Student: What surface does the binder cover on Cmr5, the CRISPR type III-B/RAMP module-associated protein?
Target: MPARYRSIKIREDIYNLIKDYKQKHKVPISTAVAHAVSFLQQAERKPKVKENLPLADKVSWYITKTVMSAGAFKENPNEQNFNYLMQNLSDMKKRLGAEISFAQEAAQKMMAKKKENWTVEEKIEYNTAVKSLVLQLLWLLENTIEHSQEQQK
Starting binder, a 90-residue minibinder: DDDDDDDLFDFFSNGNSDDNFLYRLFRFMKSMIRFAKKGDENFRKNIKKAIEGILLLLEDFFDYLDDEEKKEFKKVLKLIKKYMKELDDD

Backbone model:
Amino acid sequence: MPARYRSIKIREDIYNLIKDYKQKHKVPISTAVAHAVSFLQQAERKPKVKENLPLADKVSWYITKTVMSAGAFKENPNEQNFNYLMQNLSDMKKRLGAEISFAQEAAQKMMAKKKENWTVEEKIEYNTAVKSLVLQLLWLLENTIEHSQEQQK
Amino acid sequence: DDDDDDDLFDFFSNGNSDDNFLYRLFRFMKSMIRFAKKGDENFRKNIKKAIEGILLLLEDFFDYLDDEEKKEFKKVLKLIKKYMKELDDD
Repeated sequence: MPARYRSIKIREDIYNLIKDYKQKHKVPISTAVAHAVSFLQQAERKPKVKENLPLADKVSWYITKTVMSAGAFKENPNEQNFNYLMQNLSDMKKRLGAEISFAQEAAQKMMAKKKENWTVEEKIEYNTAVKSLVLQLLWLLENTIEHSQEQQK
Repeated sequence: DDDDDDDLFDFFSNGNSDDNFLYRLFRFMKSMIRFAKKGDENFRKNIKKAIEGILLLLEDFFDYLDDEEKKEFKKVLKLIKKYMKELDDD
């Protein structure tokens, strides 16, 4: 069955926001509008225990993915696992607008030799990078939770 | 209740507690768990997974902590596990 289409007039400044979104996310304009309407519908719903924290659920999901990939890199610090971790950090930037960094110099040192051969300095450097990653993820989640509570007032 | 925090507060009261990684970790995880009690079951499950994953990620670096930090980390783990069980209760 063919799709039904209708035309609407919108202000140029609103159209430019939709166009910027579509270009940034590489989606059709109709998809960009659907995303915006979906966001508004979620923001207008009275909170339900299951389904009315979709941003916080997304954030917790990406944090979980990032933690799991950091664990995989920790267990086997090879280039494949590093790239998987970096992809998850990139996804957090693309999907959540969250810039989370991991110390790439420490990661390169970790990949350069086996964990059994790390010096005390290298172990400390890795531990610092992991602590920084964990703190950033926790700050992201806490800020998301605080923002969600403000919207419901 | 916040009374369970007294052992950690005594340890952290010795100075710059806001700069101490374990204090910041505990504070943030406690806040996340308390907020998660207000969410639906799916959100609480995702928060539990994230916290459990973070604790496991940090566990293998336990040997890099000095004796005071090890004792403090064990206290943090015990309290976080207690708060995690409270997420299963209404």

Tutor: A helical face. The binder's second and third helices lie over a nonpolar strip that includes the target's Val67, Val134, Leu138, Leu141 and Ile145, bordered by charged residues such as Asp57, Lys74 and Glu142. All structures and binding effects here are model predictions, and experiments might show something different.

Student: The first design changes the binder's third helix with N46D and E59N. Asn46 grazes the target's Asp57, Ser60 and Thr64, and Glu59 grazes its Lys74. Is the prediction better, worse or a tie?

Tutor: Worse, with no reliable pose. A new negative charge near the target's Asp57 may be repelled, but losing one near Lys74 could also matter. The starting design remains the baseline.

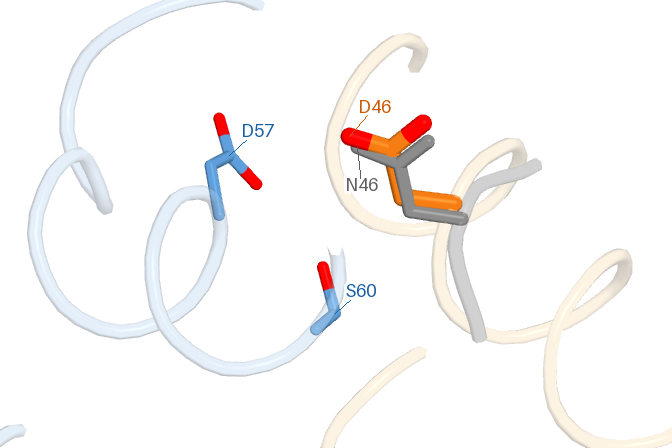
N46D is overlaid on the earlier pose near the target's Asp57 and Ser60, with the old side chain gray, the new one orange and target residues blue. In every panel, a dashed line is a polar contact in that particular model; only those that persist from model to model count as bonds in the text.

Student: Phe35, in the second helix, rests against the target's Ile145 and Gln149. Does F35A enhance predicted binding?

Tutor: Yes, it does. Alanine keeps only the Ile145 contact, and the binder shifts: its Phe43 and Asn46 settle against the target's Ser60, and Asn46 makes a backbone hydrogen bond with Thr64. The ring may have obstructed this fit. This becomes the baseline.

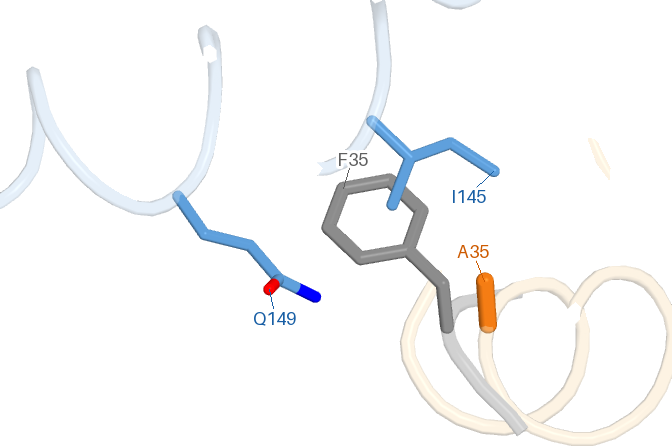
F35A is shown beside the target's Ile145 and Gln149.

Student: Met32 lies against the target's Leu138 and Leu141, while Gly39, in a loop, has no lasting contact. Are M32S and G39M likely to strengthen binding?

Tutor: Yes, likely. Ser32 only brushes those leucines, and Met39 brushes the target's Ala56. Elsewhere, the binder's Arg27 forms a salt bridge with Glu142, Ile47 meets Ser60 and Ala50 meets Thr64. Less bulk at position 32 may let the helices settle, though neither change is isolated. Both enter the baseline.

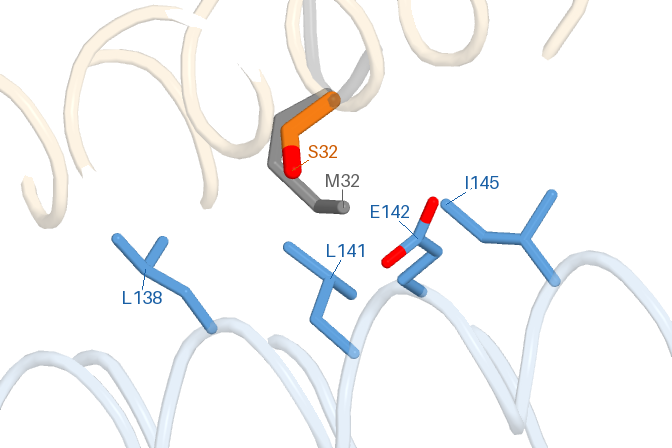
M32S is shown with the target's Leu138, Leu141, Glu142 and Ile145.

Student: Tyr64, in the third helix, lightly touches the target's Val120, Lys123 and Asn127. What's the likely effect of Y64F?

Tutor: Likely no real change. Phenylalanine sits against the target's Lys123, Ile124 and Asn127, which suggests that the hydroxyl contributes little in this pose. The baseline keeps tyrosine.

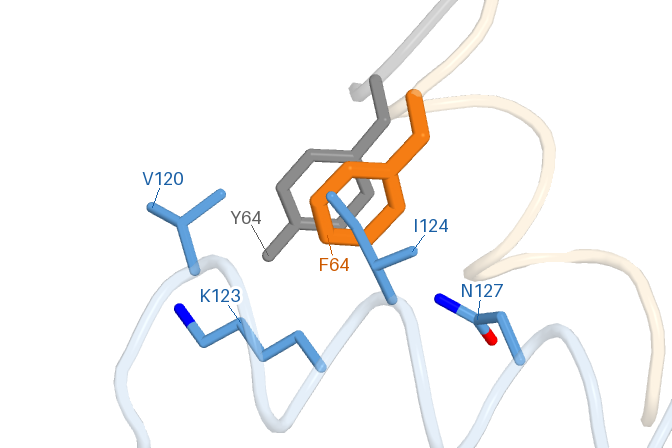
Y64F is shown among the target's Val120, Lys123, Ile124 and Asn127.

Student: Asn46 now packs against and hydrogen-bonds to the target's Ser60, and has its backbone bond with Thr64. Is the target expected to be bound less tightly after N46A?

Tutor: Yes, much less tightly, so the baseline stands. Alanine touches the target's Ala56 and makes a backbone bond with Ser60, but the binder moves, losing the Arg27 salt bridge and Phe43's contact with Ser60. Asparagine's amide probably helps position the third helix.

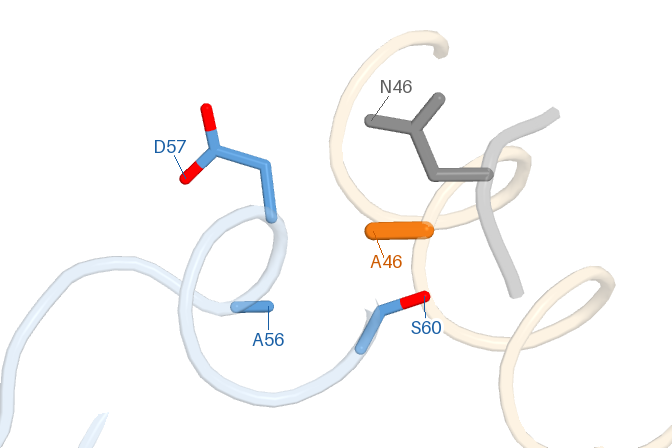
N46A is shown near the target's Ala56, Asp57 and Ser60, with the old binder overlaid on the new pose.

Student: Leu25, in the second helix, skims the target's Val134, Leu135 and Leu138, and Leu65, in a loop, makes no consistent contact. How would you tag the prediction for L25D with L65M: better, worse or tie?

Tutor: Far worse, and neither is kept. Asp25 skims the target's Lys131 and Leu135, while Met65 finds no partner. The pose moves, separating the binder's Phe21 from Leu135 and breaking the Arg27 salt bridge. A charge beside the nonpolar strip is the likelier cause, though the changes come together.

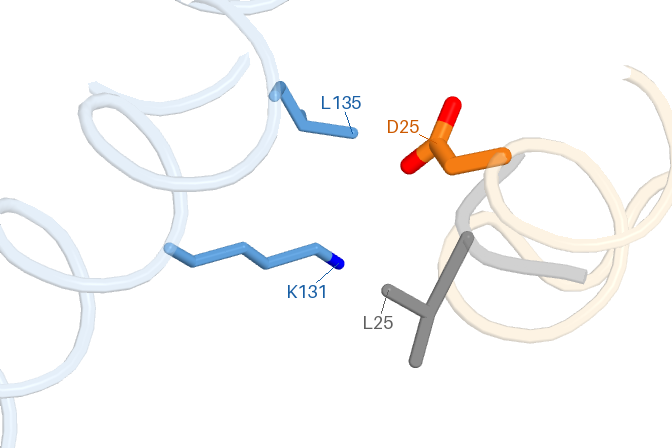
L25D is shown near the target's Lys131 and Leu135, with the old binder overlaid on the new pose.

Student: Phe43, in the third helix, lies against the target's Ala56, Ser60, Leu141 and Ile145. Does F43E enhance binding in the model?

Tutor: No, it greatly reduces predicted binding and is dropped. Glutamate hydrogen-bonds to the target's Ser60 and the backbone of Asp57, but sits near Asp57's negative charge and leaves Leu141 and Ile145. The binder shifts, and its Asn46 loses the bond to Ser60. The new hydrogen bonds apparently cannot make up for repulsion and lost nonpolar packing.

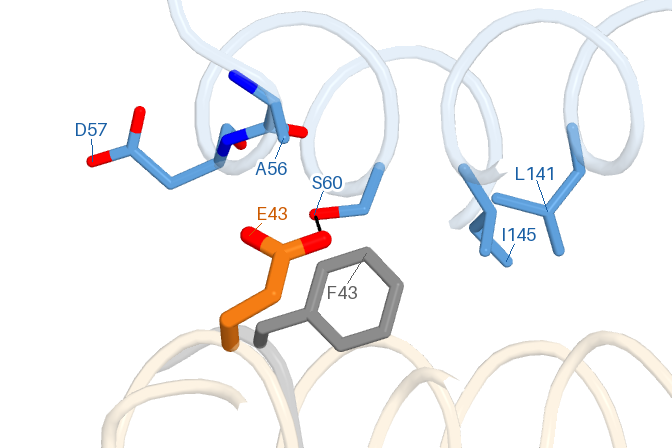
F43E is shown with the target's Ala56, Asp57, Ser60, Leu141 and Ile145.

Student: Phe21, in the second helix, covers the target's Lys131 and Leu135. Is F21N likely to strengthen binding?

Tutor: No, it probably weakens it, so Phe21 stays. Asparagine keeps only Lys131. The binder's Leu25 presses closer to the target's Lys131, Val134 and Leu135, but the Arg27 salt bridge goes. A small amide is presumably a poorer cover for leucine than a ring.

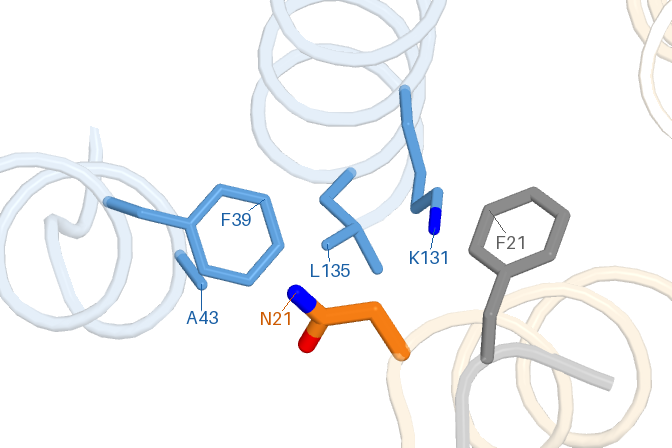
F21N is shown near the target's Lys131 and Leu135, with the old binder overlaid on the new pose.

Student: Asp40, in a loop, sits near the target's similarly charged Asp57. What's the likely effect of D40Y?

Tutor: Likely a large loss in binding, leaving the baseline unchanged. Tyrosine hardly reaches Asp57, and the binder's Arg27, Ile47 and Ala50 lose their contacts with Glu142, Ser60 and Thr64. Removing a repulsion might be expected to help, and the local contacts don't explain the loss. Perhaps aspartate supports the loop's shape.

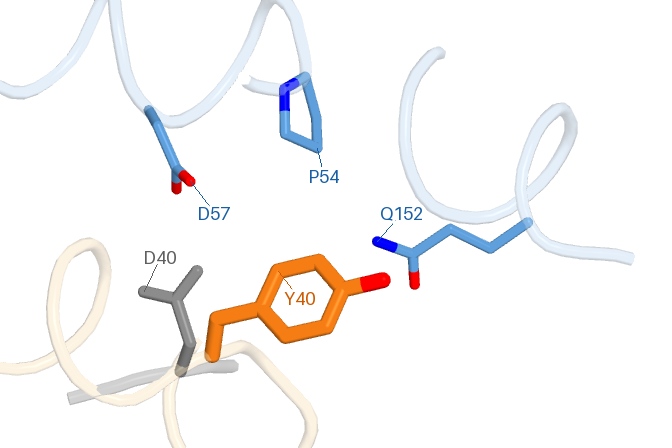
D40Y is shown near the target's Pro54, Asp57 and Gln152.

Student: Take N46A with K85E. Asn46 has its bonds to the target's Ser60 and Thr64, while Lys85, in the fourth helix, has no regular contact. Is the target predicted to be bound less tightly?

Tutor: Yes, far less tightly, and both are discarded. Ala46 just grazes Ser60, and Glu85 has no partner. The binder shifts, and although its Met39 reaches Ser148 and Gln152, Phe43 leaves Ser60 and Leu141. Since N46A alone gives a large predicted loss, it could account for this one.

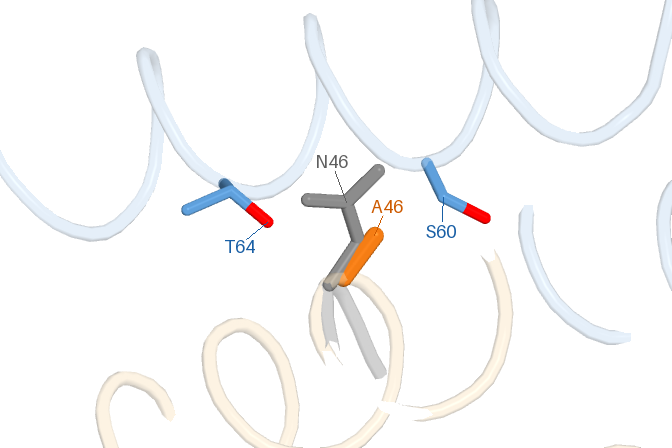
N46A is shown near the target's Ser60 and Thr64, with the old binder overlaid on the new pose.

Student: Consider L25E, D40L, I54L and L58M. Leu25 skims the nonpolar strip, and Asp40 neighbors the target's Asp57. In the third helix, Ile54 rests on Val67, Val134 and Leu138, and Leu58 brushes Val130 and Val134. Is the prediction better, worse or a tie?

Tutor: Far worse, with no dependable pose, so the baseline holds. A negative charge at position 25 and the removal of Asp40 both echo earlier losses, but no single change can be blamed.

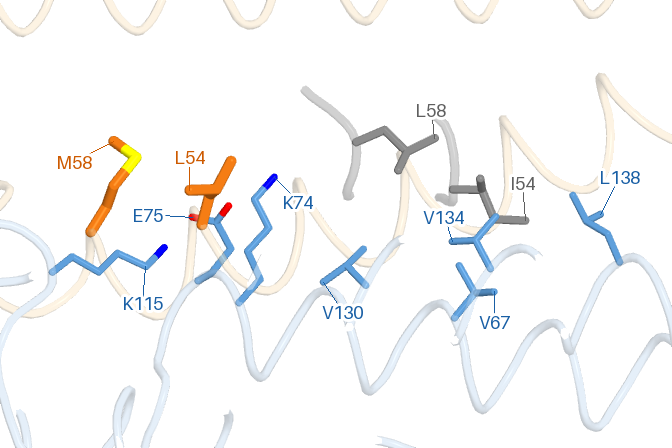
I54L and L58M are overlaid on the earlier pose near the target's Val67, Val130, Val134 and Leu138.

Student: Ser31 grazes the target's Glu142, Ala35 touches its Ile145, and Ile54 and Leu58 meet the nonpolar strip. Do S31T, A35W, I54V and L58I enhance predicted binding?

Tutor: No, they reduce it sharply, and none is kept. Trp35 lies against the target's Ile145 and Gln149, as phenylalanine did. Val54 retains only Val67, while Thr31 and Ile58 lose touch. The binder's Asp60 gains a salt bridge with Lys115, but restored bulk at position 35 and thinner central packing may outweigh it.

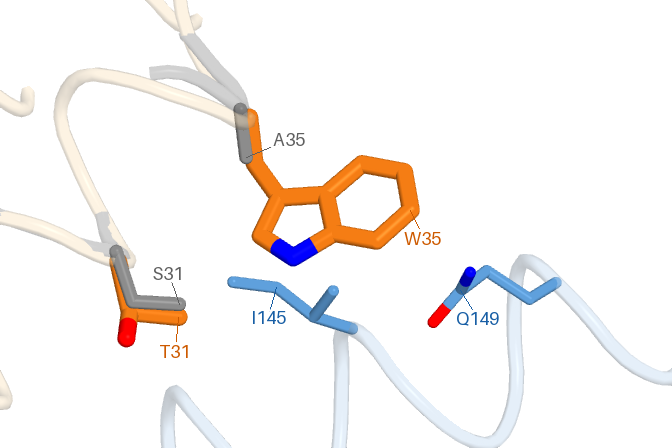
A35W and S31T are shown near the target's Ile145 and Gln149, with the old binder overlaid on the new pose.

Student: Phe21 covers the target's Lys131 and Leu135, Ser32 brushes Leu138 and Leu141, Asp40 is near Asp57, and Leu57 rests on Ala70, Lys74 and Val130. Are F21E, S32G, D40E and L57R likely to strengthen binding?

Tutor: No, they probably weaken it greatly, and no trustworthy pose emerges. Two nonpolar contacts become charged, with arginine placed near the target's positive Lys74, and glycine can loosen a helix. Any of these could contribute. The baseline stays.

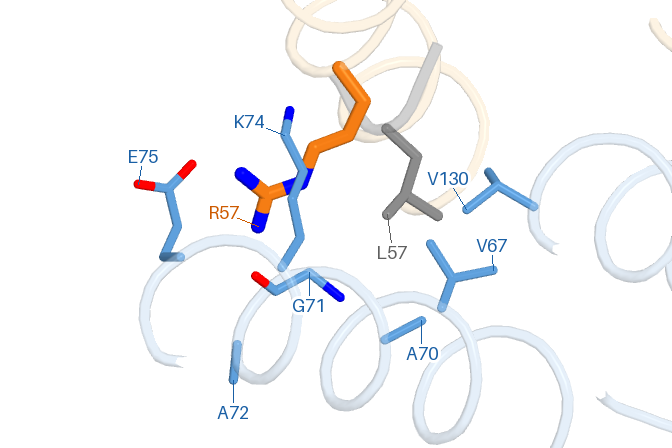
L57R is overlaid on the earlier pose near the target's Val67, Ala70, Lys74 and Val130.

Student: Ser31 grazes the target's Glu142, Asn46 bonds to Ser60 and Thr64, Lys49 lies against Thr64, and Asp60 forms a salt bridge with Lys74. What's the likely effect of S31K, N46F, K49S and D60S?

Tutor: Likely a large loss, with the binder's placement uncertain, so none carries forward. Phenylalanine cannot make asparagine's side-chain hydrogen bond, and serine cannot form a salt bridge, but their separate effects are unknown.

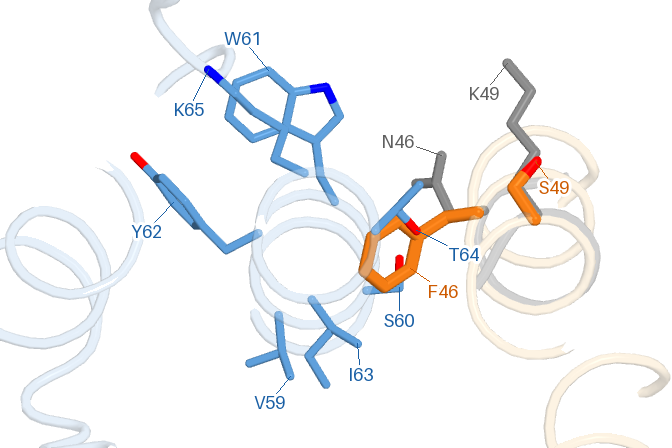
N46F and K49S are overlaid on the earlier pose near the target's Ser60, Ile63 and Thr64.

Student: Asp6, in the first helix, has no stable contact. Phe28 lies on the target's Leu135, Leu138, Trp139 and Glu142, Asp60 pairs with Lys74, and Tyr64 lightly touches Val120, Lys123 and Asn127. Is the target expected to be bound less tightly after D6I, F28M, D60F and Y64F?

Tutor: No, more tightly, and this becomes the baseline. Ile6 stays out of contact, and Met28 keeps the ring's partners except Leu135. The binder shifts. Its Phe60 meets the target's Val67 and Gly71, with a backbone bond to Lys74, while Phe64 nestles among Lys115, Trp118, Tyr126 and Asn127. Broader nonpolar packing may outweigh the lost Asp60 and Arg27 salt bridges. Y64F alone was a tie, so any benefit from it seems to depend on the other changes.

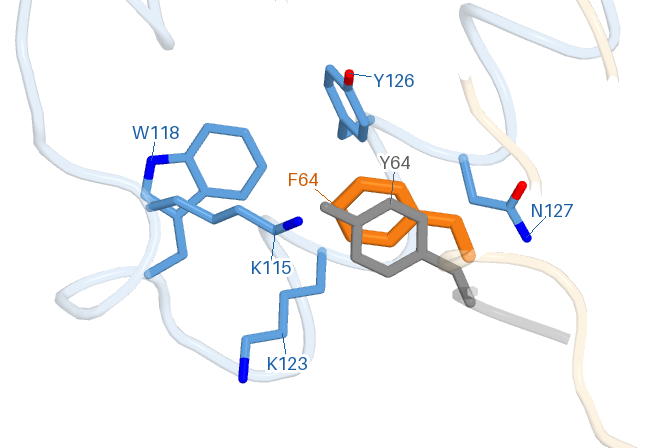
Y64F is shown with the target's Lys115, Trp118, Lys123, Tyr126 and Asn127, with the old binder overlaid on the new pose.

Student: Which design is best overall?

Tutor: That one, carrying D6I, F28M, M32S, F35A, G39M, D60F and Y64F. It is predicted to bind far better than the start, with a confidently modelled interface.
Final binder: DDDDDIDLFDFFSNGNSDDNFLYRLFRMMKSSIRAAKKMDENFRKNIKKAIEGILLLLEFFFDFLDDEEKKEFKKVLKLIKKYMKELDDD

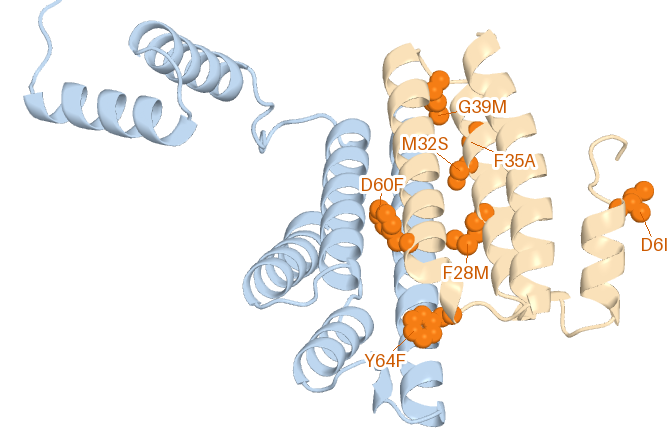
The final complex shows the target in pale blue, the binder in pale orange and the side chains that differ from the start as orange spheres.

Student: So what does this target want from a binder?

Tutor: The predictions favor broad nonpolar coverage. The binder's Phe21 covers the target's Leu135, Leu25 and Met28 meet Leu138, Phe43 meets Ile145, and Ile54, Leu57 and Leu58 gather around Val134. Rings at binder positions 60, 61 and 64 extend the coverage toward Val67, Trp118 and Tyr126.

They also favor a small residue at binder position 35, and possibly 32, along with asparagine at 46, which hydrogen-bonds to the target's Asp57 in the final pose. At the rim, the binder's Asp63 pairs with Lys74 and Lys115, and its Glu69 with Lys131, though neither is varied here.

The predictions argue against polar or charged replacements at binder positions 21 and 43, and less directly at 25 and 57. They also disfavor bulk at 35, removing the amide at 46, and replacing Asp40 merely because its charge looks unfavorable.